# A nanobody against a Chloroflexota DinB-like protein

The binder covers a helical surface of its target, a DinB-like domain-containing protein from Chloroflexota. Most of this surface belongs to one helical stretch, where small alanines lie among acidic, basic and polar side chains. The binder is a 112-residue nanobody that meets it with both CDR loops and framework.

Target sequence: MPALYRKSLIVGLNADIPHYRQSTNIYDYFCKSFLLASIIKPHSRIIRRRTMENNTFKKWLLTLLPEIFGATEAEYGYILDNGRAGIFGTIDTLDAAAASAAPKPGAETIASHSGHTLYLMELFAAYSNGENPKADWPGSWKNRSIDQAAWNEMRAKIRATYEDILDFINKREDWNEDVMAASMILLGHCAYHLGEIKQLYSSTAQ

Starting nanobody: EVQLVESGGGLVQAGGSLRLSCVASGIIVSERSLAWYRQPPGNERDWVATIARRSIYYADSVKGRFTVSRDNAKNTLYLQMNSLEPEDTATYYCWDNRKQIWGQGTLVTVSS

The two are predicted to dock like this:
Amino acid sequence: MPALYRKSLIVGLNADIPHYRQSTNIYDYFCKSFLLASIIKPHSRIIRRRTMENNTFKKWLLTLLPEIFGATEAEYGYILDNGRAGIFGTIDTLDAAAASAAPKPGAETIASHSGHTLYLMELFAAYSNGENPKADWPGSWKNRSIDQAAWNEMRAKIRATYEDILDFINKREDWNEDVMAASMILLGHCAYHLGEIKQLYSSTAQ
Amino acid sequence: EVQLVESGGGLVQAGGSLRLSCVASGIIVSERSLAWYRQPPGNERDWVATIARRSIYYADSVKGRFTVSRDNAKNTLYLQMNSLEPEDTATYYCWDNRKQIWGQGTLVTVSS
């Protein structure tokens, strides 16, 4: 009886449940988030409340993402300790040899973490622009060893894509739960890889 | 629908100057991160410079000699190339970072 009872509760849900299960990877989640927008004529008080809530979320995203990248003029940090470099402050101090240094054979490097982070940022920007590129998550881990010309290019791409993402966030008005979740995943993912990069920096850039 | 059309290539003596143009359609140049790449004969395509909304970056090999700029009224990206060397001989391409799309290229030949 318990298993059948639980199946009955699950079956009581609609066909949308399979869509959530298919959205378990970050590519599917971003794609779903940007494709599910809808238009409604709600009561003006409801519109005003949601607009204020969306503006508050956007404000915090535009505060925290620049901090993680080390591109803020803010007096106080919410994520990073005072005097700590973000992504830019860390990777801009390194040449390609330092970025390619592995703590052991086969380990990921600052270069490969930076390249993987760039790949996620580029996907977010593409989906924000209404595109649906097919993700290659294993391929995003290229460039454990990188030459200086490619390292300079990668860092320029990270900055360019960061500025594109801030522009998309600043101009976006159609915030729904899925878009907010995708934005939080981007923020968390960038912060996670900053942590990996900083750890590698401490152990290899001496 | 995005199109990038490069022009201004040609033959120039070492030490000379050229200005390349990239006319864009389907995008607004002032709102885009754009780049210049070059492909020397028989070699892979090399990054030259990137212009983002708030910053400009150059490859080490061209710093101080090349300048990227844009004219928003003409929706055009420029590459001013000074003190040209034979090693600068290449087909030069415009690149839109967001769409990851190339232009058709324009040939620059620097003779010694």
């Amino acid at each position: 009886m318990p298993a059948l009872y639980r199946k009955s509760l699950i079956v009581g849900l609609n066909a949308d449940i399979p869509h959530y299960r298919q959205s378990t990877n970050i590519y599917d989640y971003f794609c779903k988030s940007f494709l599910l927008a809808s238009i409604i004529k709600p009561h003006s008080r409801i519109i005003r409340r949601r607009t204020m809530e969306n503006n508050t979320f956007k404000k915090w995203l535009l505060t925290l993402l620049p901090e993680i990248f080390g591109a803020t003029e803010a007096e106080y940090g919410y994520i990073l300790d005072n005097g700590r470099a973000g992504i830019f402050g860390t990777i801009d101090t390194l040449d390609a040899a330092a970025a390619s240094a592995a703590p052991k054979p086969g380990a990921e490097t600052i270069a490969s973490h930076s390249g993987h982070t760039l790949y996620l940022m580029e996907l977010f920007a593409a989906y924000s622009n209404g595109e649906n590129p097919k993700a290659d998550w294993p391929g995003s881990w290229k460039n454990r060893s990188i030459d200086q010309a490619a390292w300079n290019e990668m860092r320029a791409k990270i900055r360019a894509t960061y500025e594109d993402i801030l522009d998309f966030i600043n101009k976006r008005e159609d915030w729904n739960e899925d878009v907010m979740a995708a934005s939080m995943i981007l923020l968390g993912h960038c912060a996670y890889h900053l942590g990996e990069i900083k750890q590698l920096y401490s152990s290899t850039a001496q | 629908e995005v199109q990038l059309v490069e022009s201004g290539g040609g033959l120039v003596q070492a030490g000379g100057s050229l200005r390349l143009s990239c006319v864009a359609s389907g995008i607004i140049v002032s709102e885009r991160s754009l780049a210049w790449y070059r492909q020397p004969p028989g070699n892979e395509r090399d990054w030259v410079a990137t212009i983002a909304r708030r910053s400009i970056y150059y490859a080490d090999s061209v710093k101080g000699r090349f300048t990227v700029s844009r004219d928003n009224a003409k929706n055009t990206l420029y590459l001013q190339m000074n003190s040209l060397e034979p090693e600068d001989t290449a087909t030069y391409y415009c690149w839109d970072n967001r769409k990851q799309i190339w232009g058709q290229g324009t040939l620059v030949t620097v003779s010694s």

Residues are numbered sequentially along each chain, not by an antibody scheme. Every change is made in the binder, and each mutant is built on the running best and compared with it. All structures and effects here are computed, and none comes from an experiment.

## CDR2 and CDR3 along the helix

Y57->F removes the hydroxyl from a CDR2 tyrosine that lies against target A156 and R159 and hydrogen-bonds to R159. The modelled interface is about as good as before, and the starting design remains the running best. F57 loses the hydrogen bond but still covers both residues, which suggests that the ring matters more than the hydroxyl.

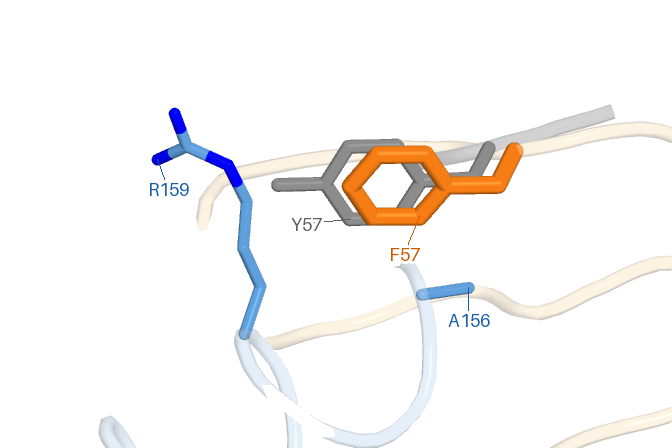
Y57->F beside target A156 and R159, with the old side chain in gray, the new one in orange and target residues in blue. Here and below, any dashes link polar atoms that lie close in one sampled model; a bond that most other predictions lack is treated as absent in the text.

In CDR3, N97->G strips away a side chain that hydrogen-bonds to target T161. This is expected to hurt badly, and the mutant cannot be placed reliably on the target. Glycine offers no side-chain hydrogen bond and probably also makes the loop more flexible.

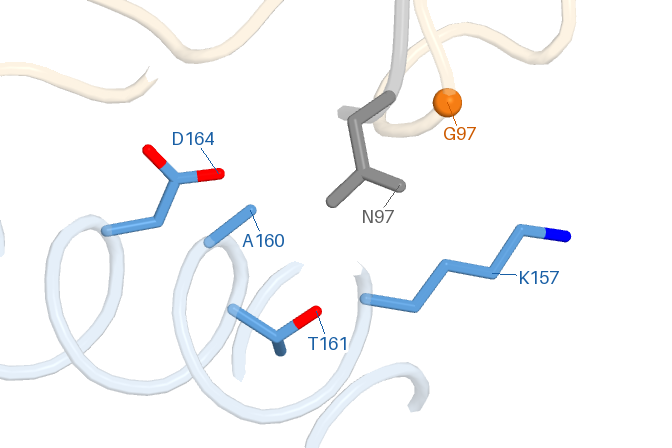
N97->G laid onto the earlier design's pose, near target K157, A160, T161 and D164.

## The CDR2 loop

A52->P replaces an alanine that only grazes target A160 and E163. The mutant is a far poorer predicted binder, with no dependable binding pose. Proline restricts the backbone and lacks an amide hydrogen, so it may distort the loop that presents binder R53 and S55.

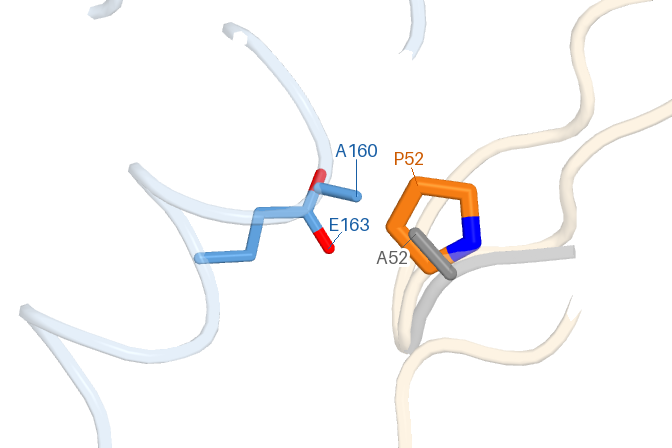
A52->P next to target A160 and E163.

A52->W puts the largest side chain at the same lightly touching position. The modelled interface deteriorates sharply, and the pose becomes uncertain. There is probably too little room between the loop and the helix for an indole ring.

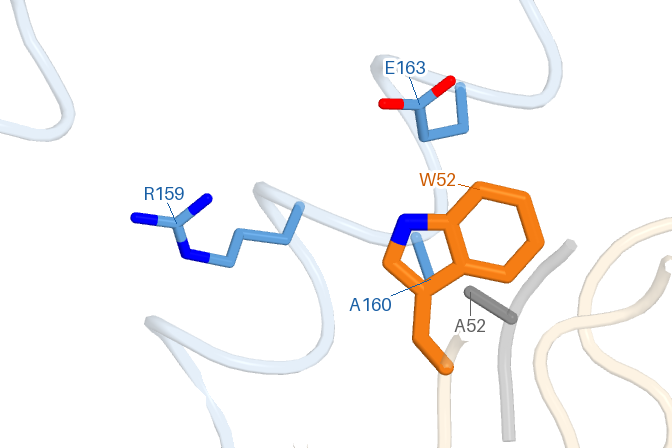
A52->W with target R159, A160 and E163.

R54->E reverses the charge of a CDR2 residue that just brushes target E163. The result is a better predicted binder and becomes the running best. E54 makes equally little contact, while binder E31 loses its salt bridge to target K171, and binder S33 and S55 lose their hydrogen bonds to target D164 and E163, respectively. These contacts do not explain the gain.

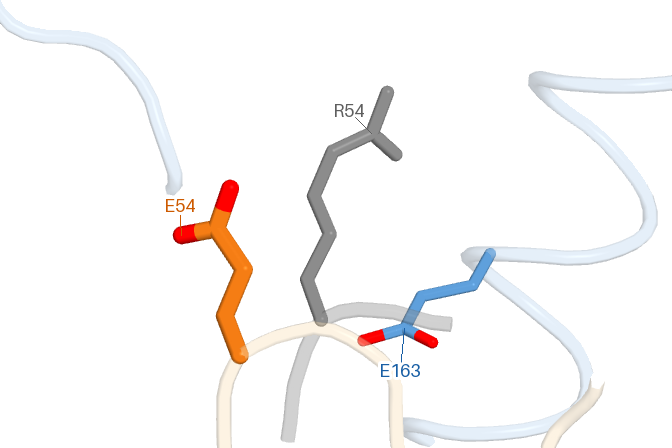
R54->E near target E163.

T50->D puts a carboxylate in place of a threonine that rests against target A156. A large loss in binding is predicted, and no trustworthy pose emerges. The likely cost is burying a charge against a methyl group that cannot compensate for the lost water.

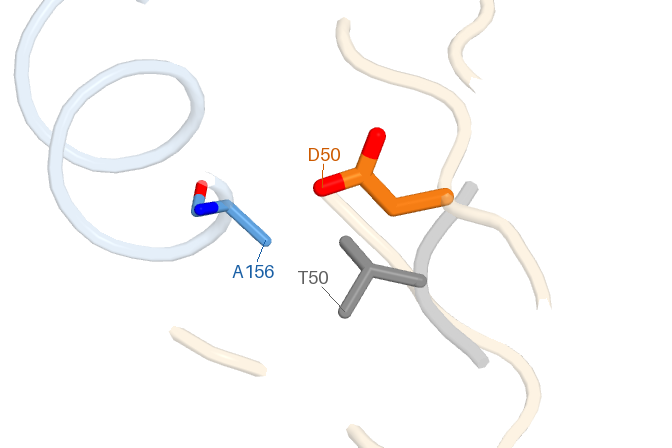
T50->D opposite target A156.

A52->H tests a polar ring where the alanine now only skims target E163. This too is expected to hurt greatly, and the binder's placement is unresolved. Taken with proline and tryptophan, histidine suggests that the position needs a small residue with an ordinary backbone.

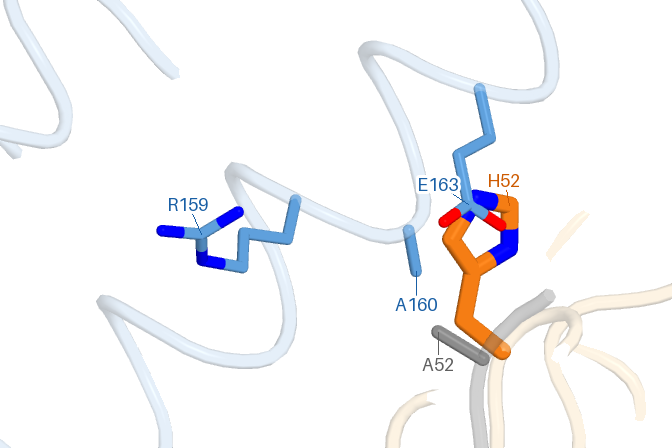
A52->H overlaid on the earlier design's pose, with target R159, A160 and E163.

## CDR3 around target T161 and D164

R98->K keeps the positive charge of an arginine that lies against target D164 and F168 and forms a salt bridge with D167, close to the like-charged K171. The mutant is a much poorer predicted binder and has no reliable pose. Charge alone seems insufficient, perhaps because lysine lacks the flat guanidinium group that can donate hydrogen bonds in several directions.

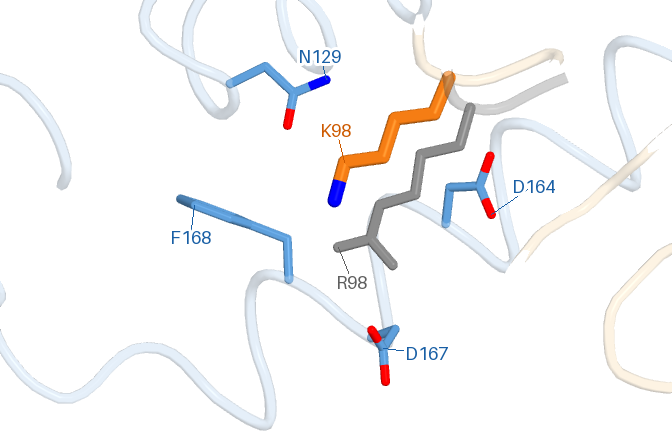
R98->K among target N129, D164, D167 and F168.

N97->D swaps amide for acid at a residue that now contacts target A160 and hydrogen-bonds to T161 and D164. The modelled interface deteriorates severely, leaving the pose in doubt. Aspartate keeps the shape but loses the hydrogen-bond donor, and it would probably repel target D164.

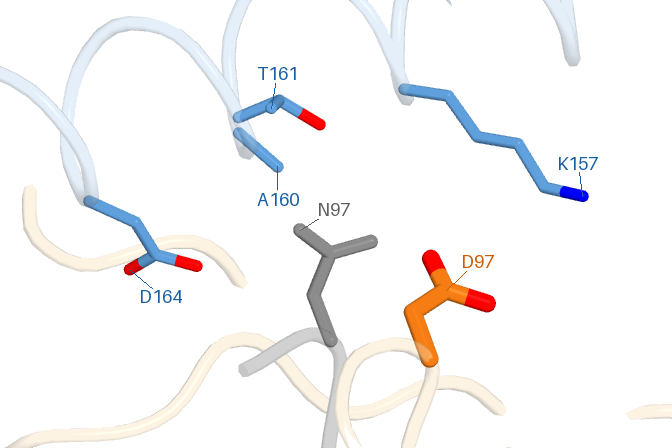
N97->D facing target K157, A160, T161 and D164.

N97->H replaces that same asparagine, with its contacts to target A160, T161 and D164, by an imidazole. The modelled interface improves, and this mutant takes over as the running best. H97 gives up the bond to D164, but keeps the T161 bond and the A160 contact and also lies against target K157. A compact ring plausibly covers more of the helix while still supplying a polar partner for the threonine.

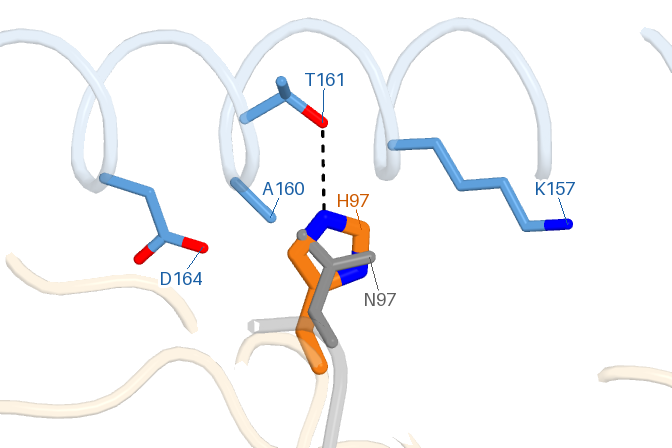
N97->H beside target K157, A160, T161 and D164.

H97->Q exchanges this ring, which touches target K157 and A160 and bonds to T161, for a flexible amide. The change is expected to hurt substantially, and the mutant finds no convincing pose. Since asparagine is workable here, the trouble is probably reach and flexibility: the longer glutamine may hold its amide in the wrong place.

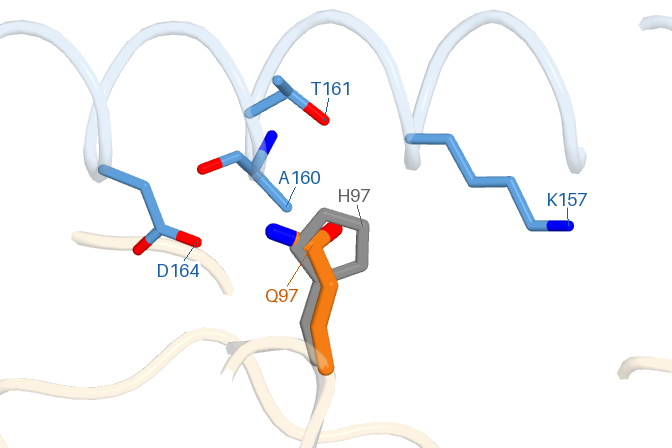
H97->Q laid onto the earlier design's pose, near target K157, A160, T161 and D164.

## The three loops across the charged face

S33->D alters a CDR1 serine that sits against target A160 and hydrogen-bonds to E163. Predicted binding is far poorer, with no well-defined pose. An aspartate here would bring negative charge close to target E163 and D164, and could not donate the serine's hydrogen bond.

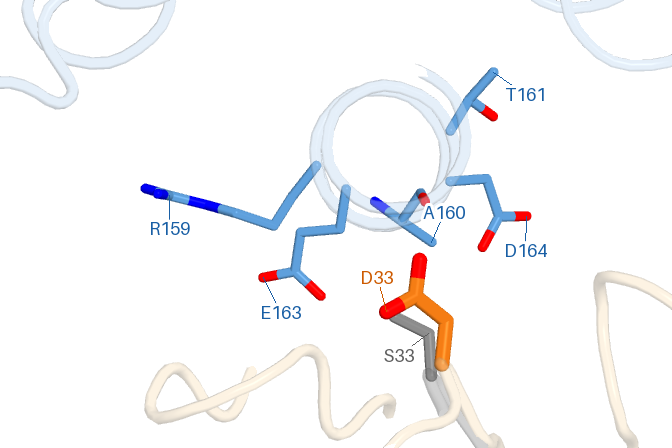
S33->D overlaid on the earlier design's pose, with target A160, E163 and D164.

R98->Y replaces the CDR3 arginine, which by now forms salt bridges with target D164 and D167 and lies against both and F168. The modelled interface deteriorates markedly. The binder shifts, and Y98 touches target A125 and D164, hydrogen-bonding to the latter. Binder S33 leaves target A160 and E163 to bond with D164, and binder T50 loses target A156. New contacts from binder A52 to target A160 and from binder R53 to target D167 apparently cannot offset this and the missing salt bridges.

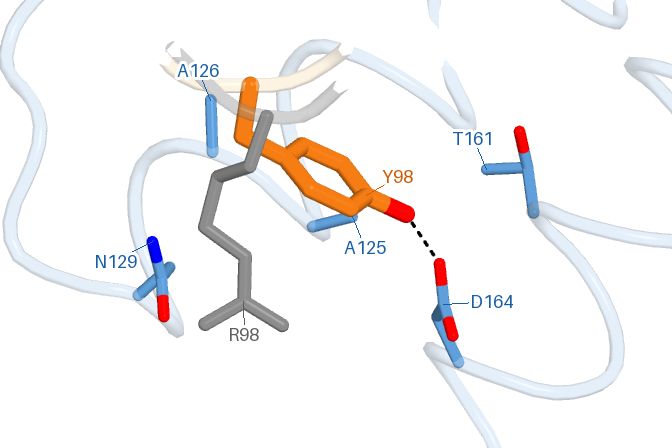
R98->Y with the old binder laid onto the new pose, near target A125, N129 and D164.

R98->Q puts a neutral amide in place of the same arginine bridging target D164 and D167. The mutant is a considerably poorer predicted binder. Q98 still touches target D164 and F168, hydrogen-bonds to D164 and makes a backbone hydrogen bond with target N129. The salt bridges are gone, however, and binder Y37 no longer rests on target E153. With the lysine and tyrosine results, this suggests that the site needs both the charge and the shape of arginine.

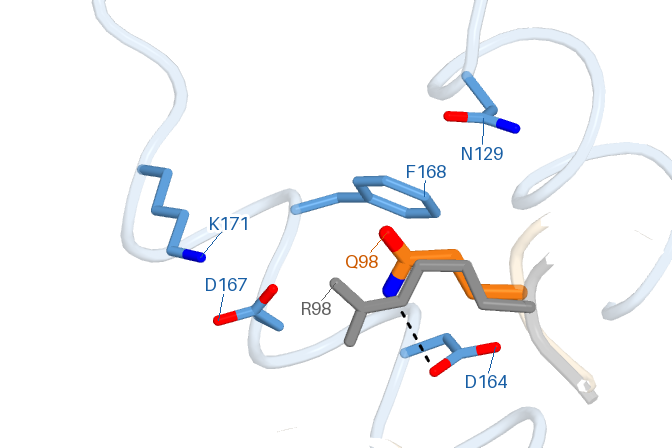
R98->Q among target N129, D164, D167, F168 and K171.

Y57->H shrinks the CDR2 ring that now spans target R155, A156 and R159 and hydrogen-bonds to R159. This is expected to hurt a great deal. H57 retains only the A156 contact. Binder R53 also loses its salt bridge to target D167, binder S55 its hydrogen bond to target R159, and binder Y58 its backbone bond to target N152. Phenylalanine was tolerated in the starting design, so a larger, less polar ring is probably what seats this loop.

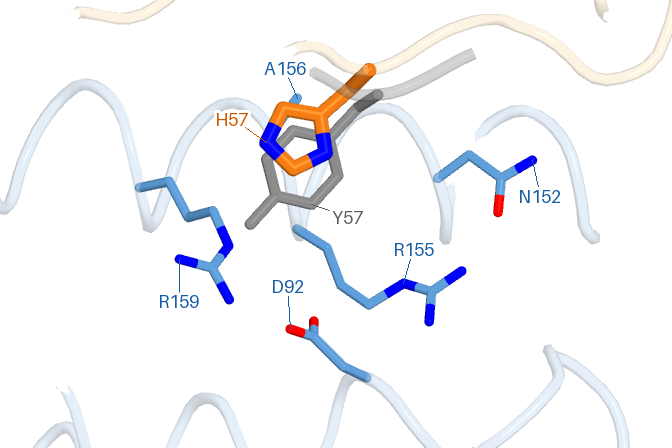
Y57->H with target N152, R155, A156 and R159.

Q100->K adds a positive charge in CDR3. The glutamine hydrogen-bonds to target E122 in the starting design but has no lasting target contact in the running best. The mutant is a far better predicted binder and is carried forward. K100 makes no persistent contact either, so direct interactions do not account for the gain. Longer-range attraction to acidic target residues or an effect on loop shape is possible, but neither is established.

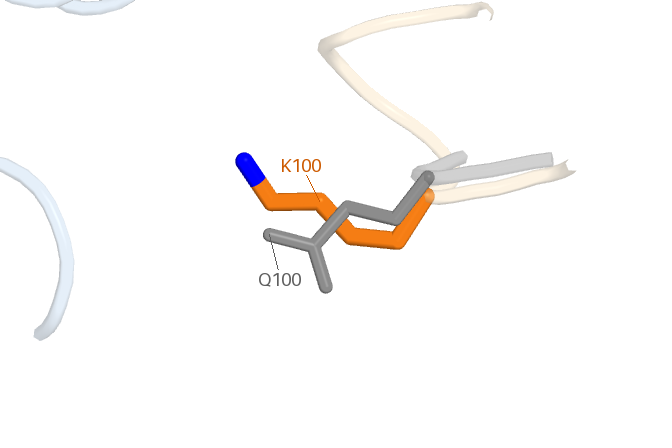
Q100->K, with no target residue close enough to be drawn.

S33->H brings a ring to the CDR1 serine that contacts target A160 and bonds to E163. The modelled interface deteriorates strongly. H33 still touches A160 but loses the hydrogen bond. Binder T50 parts from target A156, and binder A52 and S55 lose their interactions with target R159. A52 meets target A160 instead, while binder R53 lies against target D167, near the like-charged K171. The ring probably crowds CDR2, and both changes tried here point to a need for a small hydrogen-bond donor.

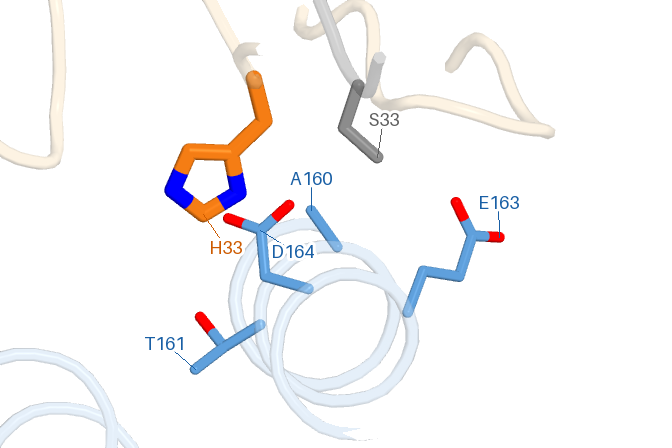
S33->H beside target A160, T161, E163 and D164.

## The whole interface

The best design overall carries R54->E, N97->H and Q100->K. It is a far better predicted binder than the starting nanobody, and its interface is modelled with confidence.

Final nanobody: EVQLVESGGGLVQAGGSLRLSCVASGIIVSERSLAWYRQPPGNERDWVATIARESIYYADSVKGRFTVSRDNAKNTLYLQMNSLEPEDTATYYCWDHRKKIWGQGTLVTVSS

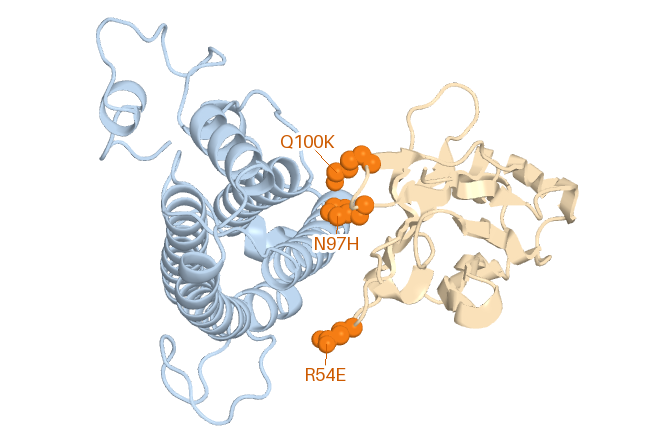
The final complex, with the target in pale blue, the binder in pale orange and the side chains that differ from the start as orange spheres.

## What this target wants

The predictions favor small, uncharged binder residues over target A156 and A160: threonine at 50, alanine at 52 and serine at 33, whose hydroxyl reaches target E163. Binder position 57 is best served by tyrosine or phenylalanine lying across target A156 and R159. At binder position 97, histidine is preferred, covering target K157 and A160 while bonding to T161.

At the acidic end of the site, the predictions favor arginine at binder position 98, paired with target D164 and D167. Binder R53 adds salt bridges to target E163 and D167, and framework residues Y37, W47 and D60 hold the other end around target N152 and E153, although none of these binder positions was varied. Glutamate at binder position 54 and lysine at 100 are also favored, for reasons their contacts leave open.

The changes predicted to hurt are aspartate at binder positions 33, 50 or 97, added bulk at 33 or 52, proline at 52, histidine at 57, glycine or glutamine at 97, and each replacement tried for R98, even lysine.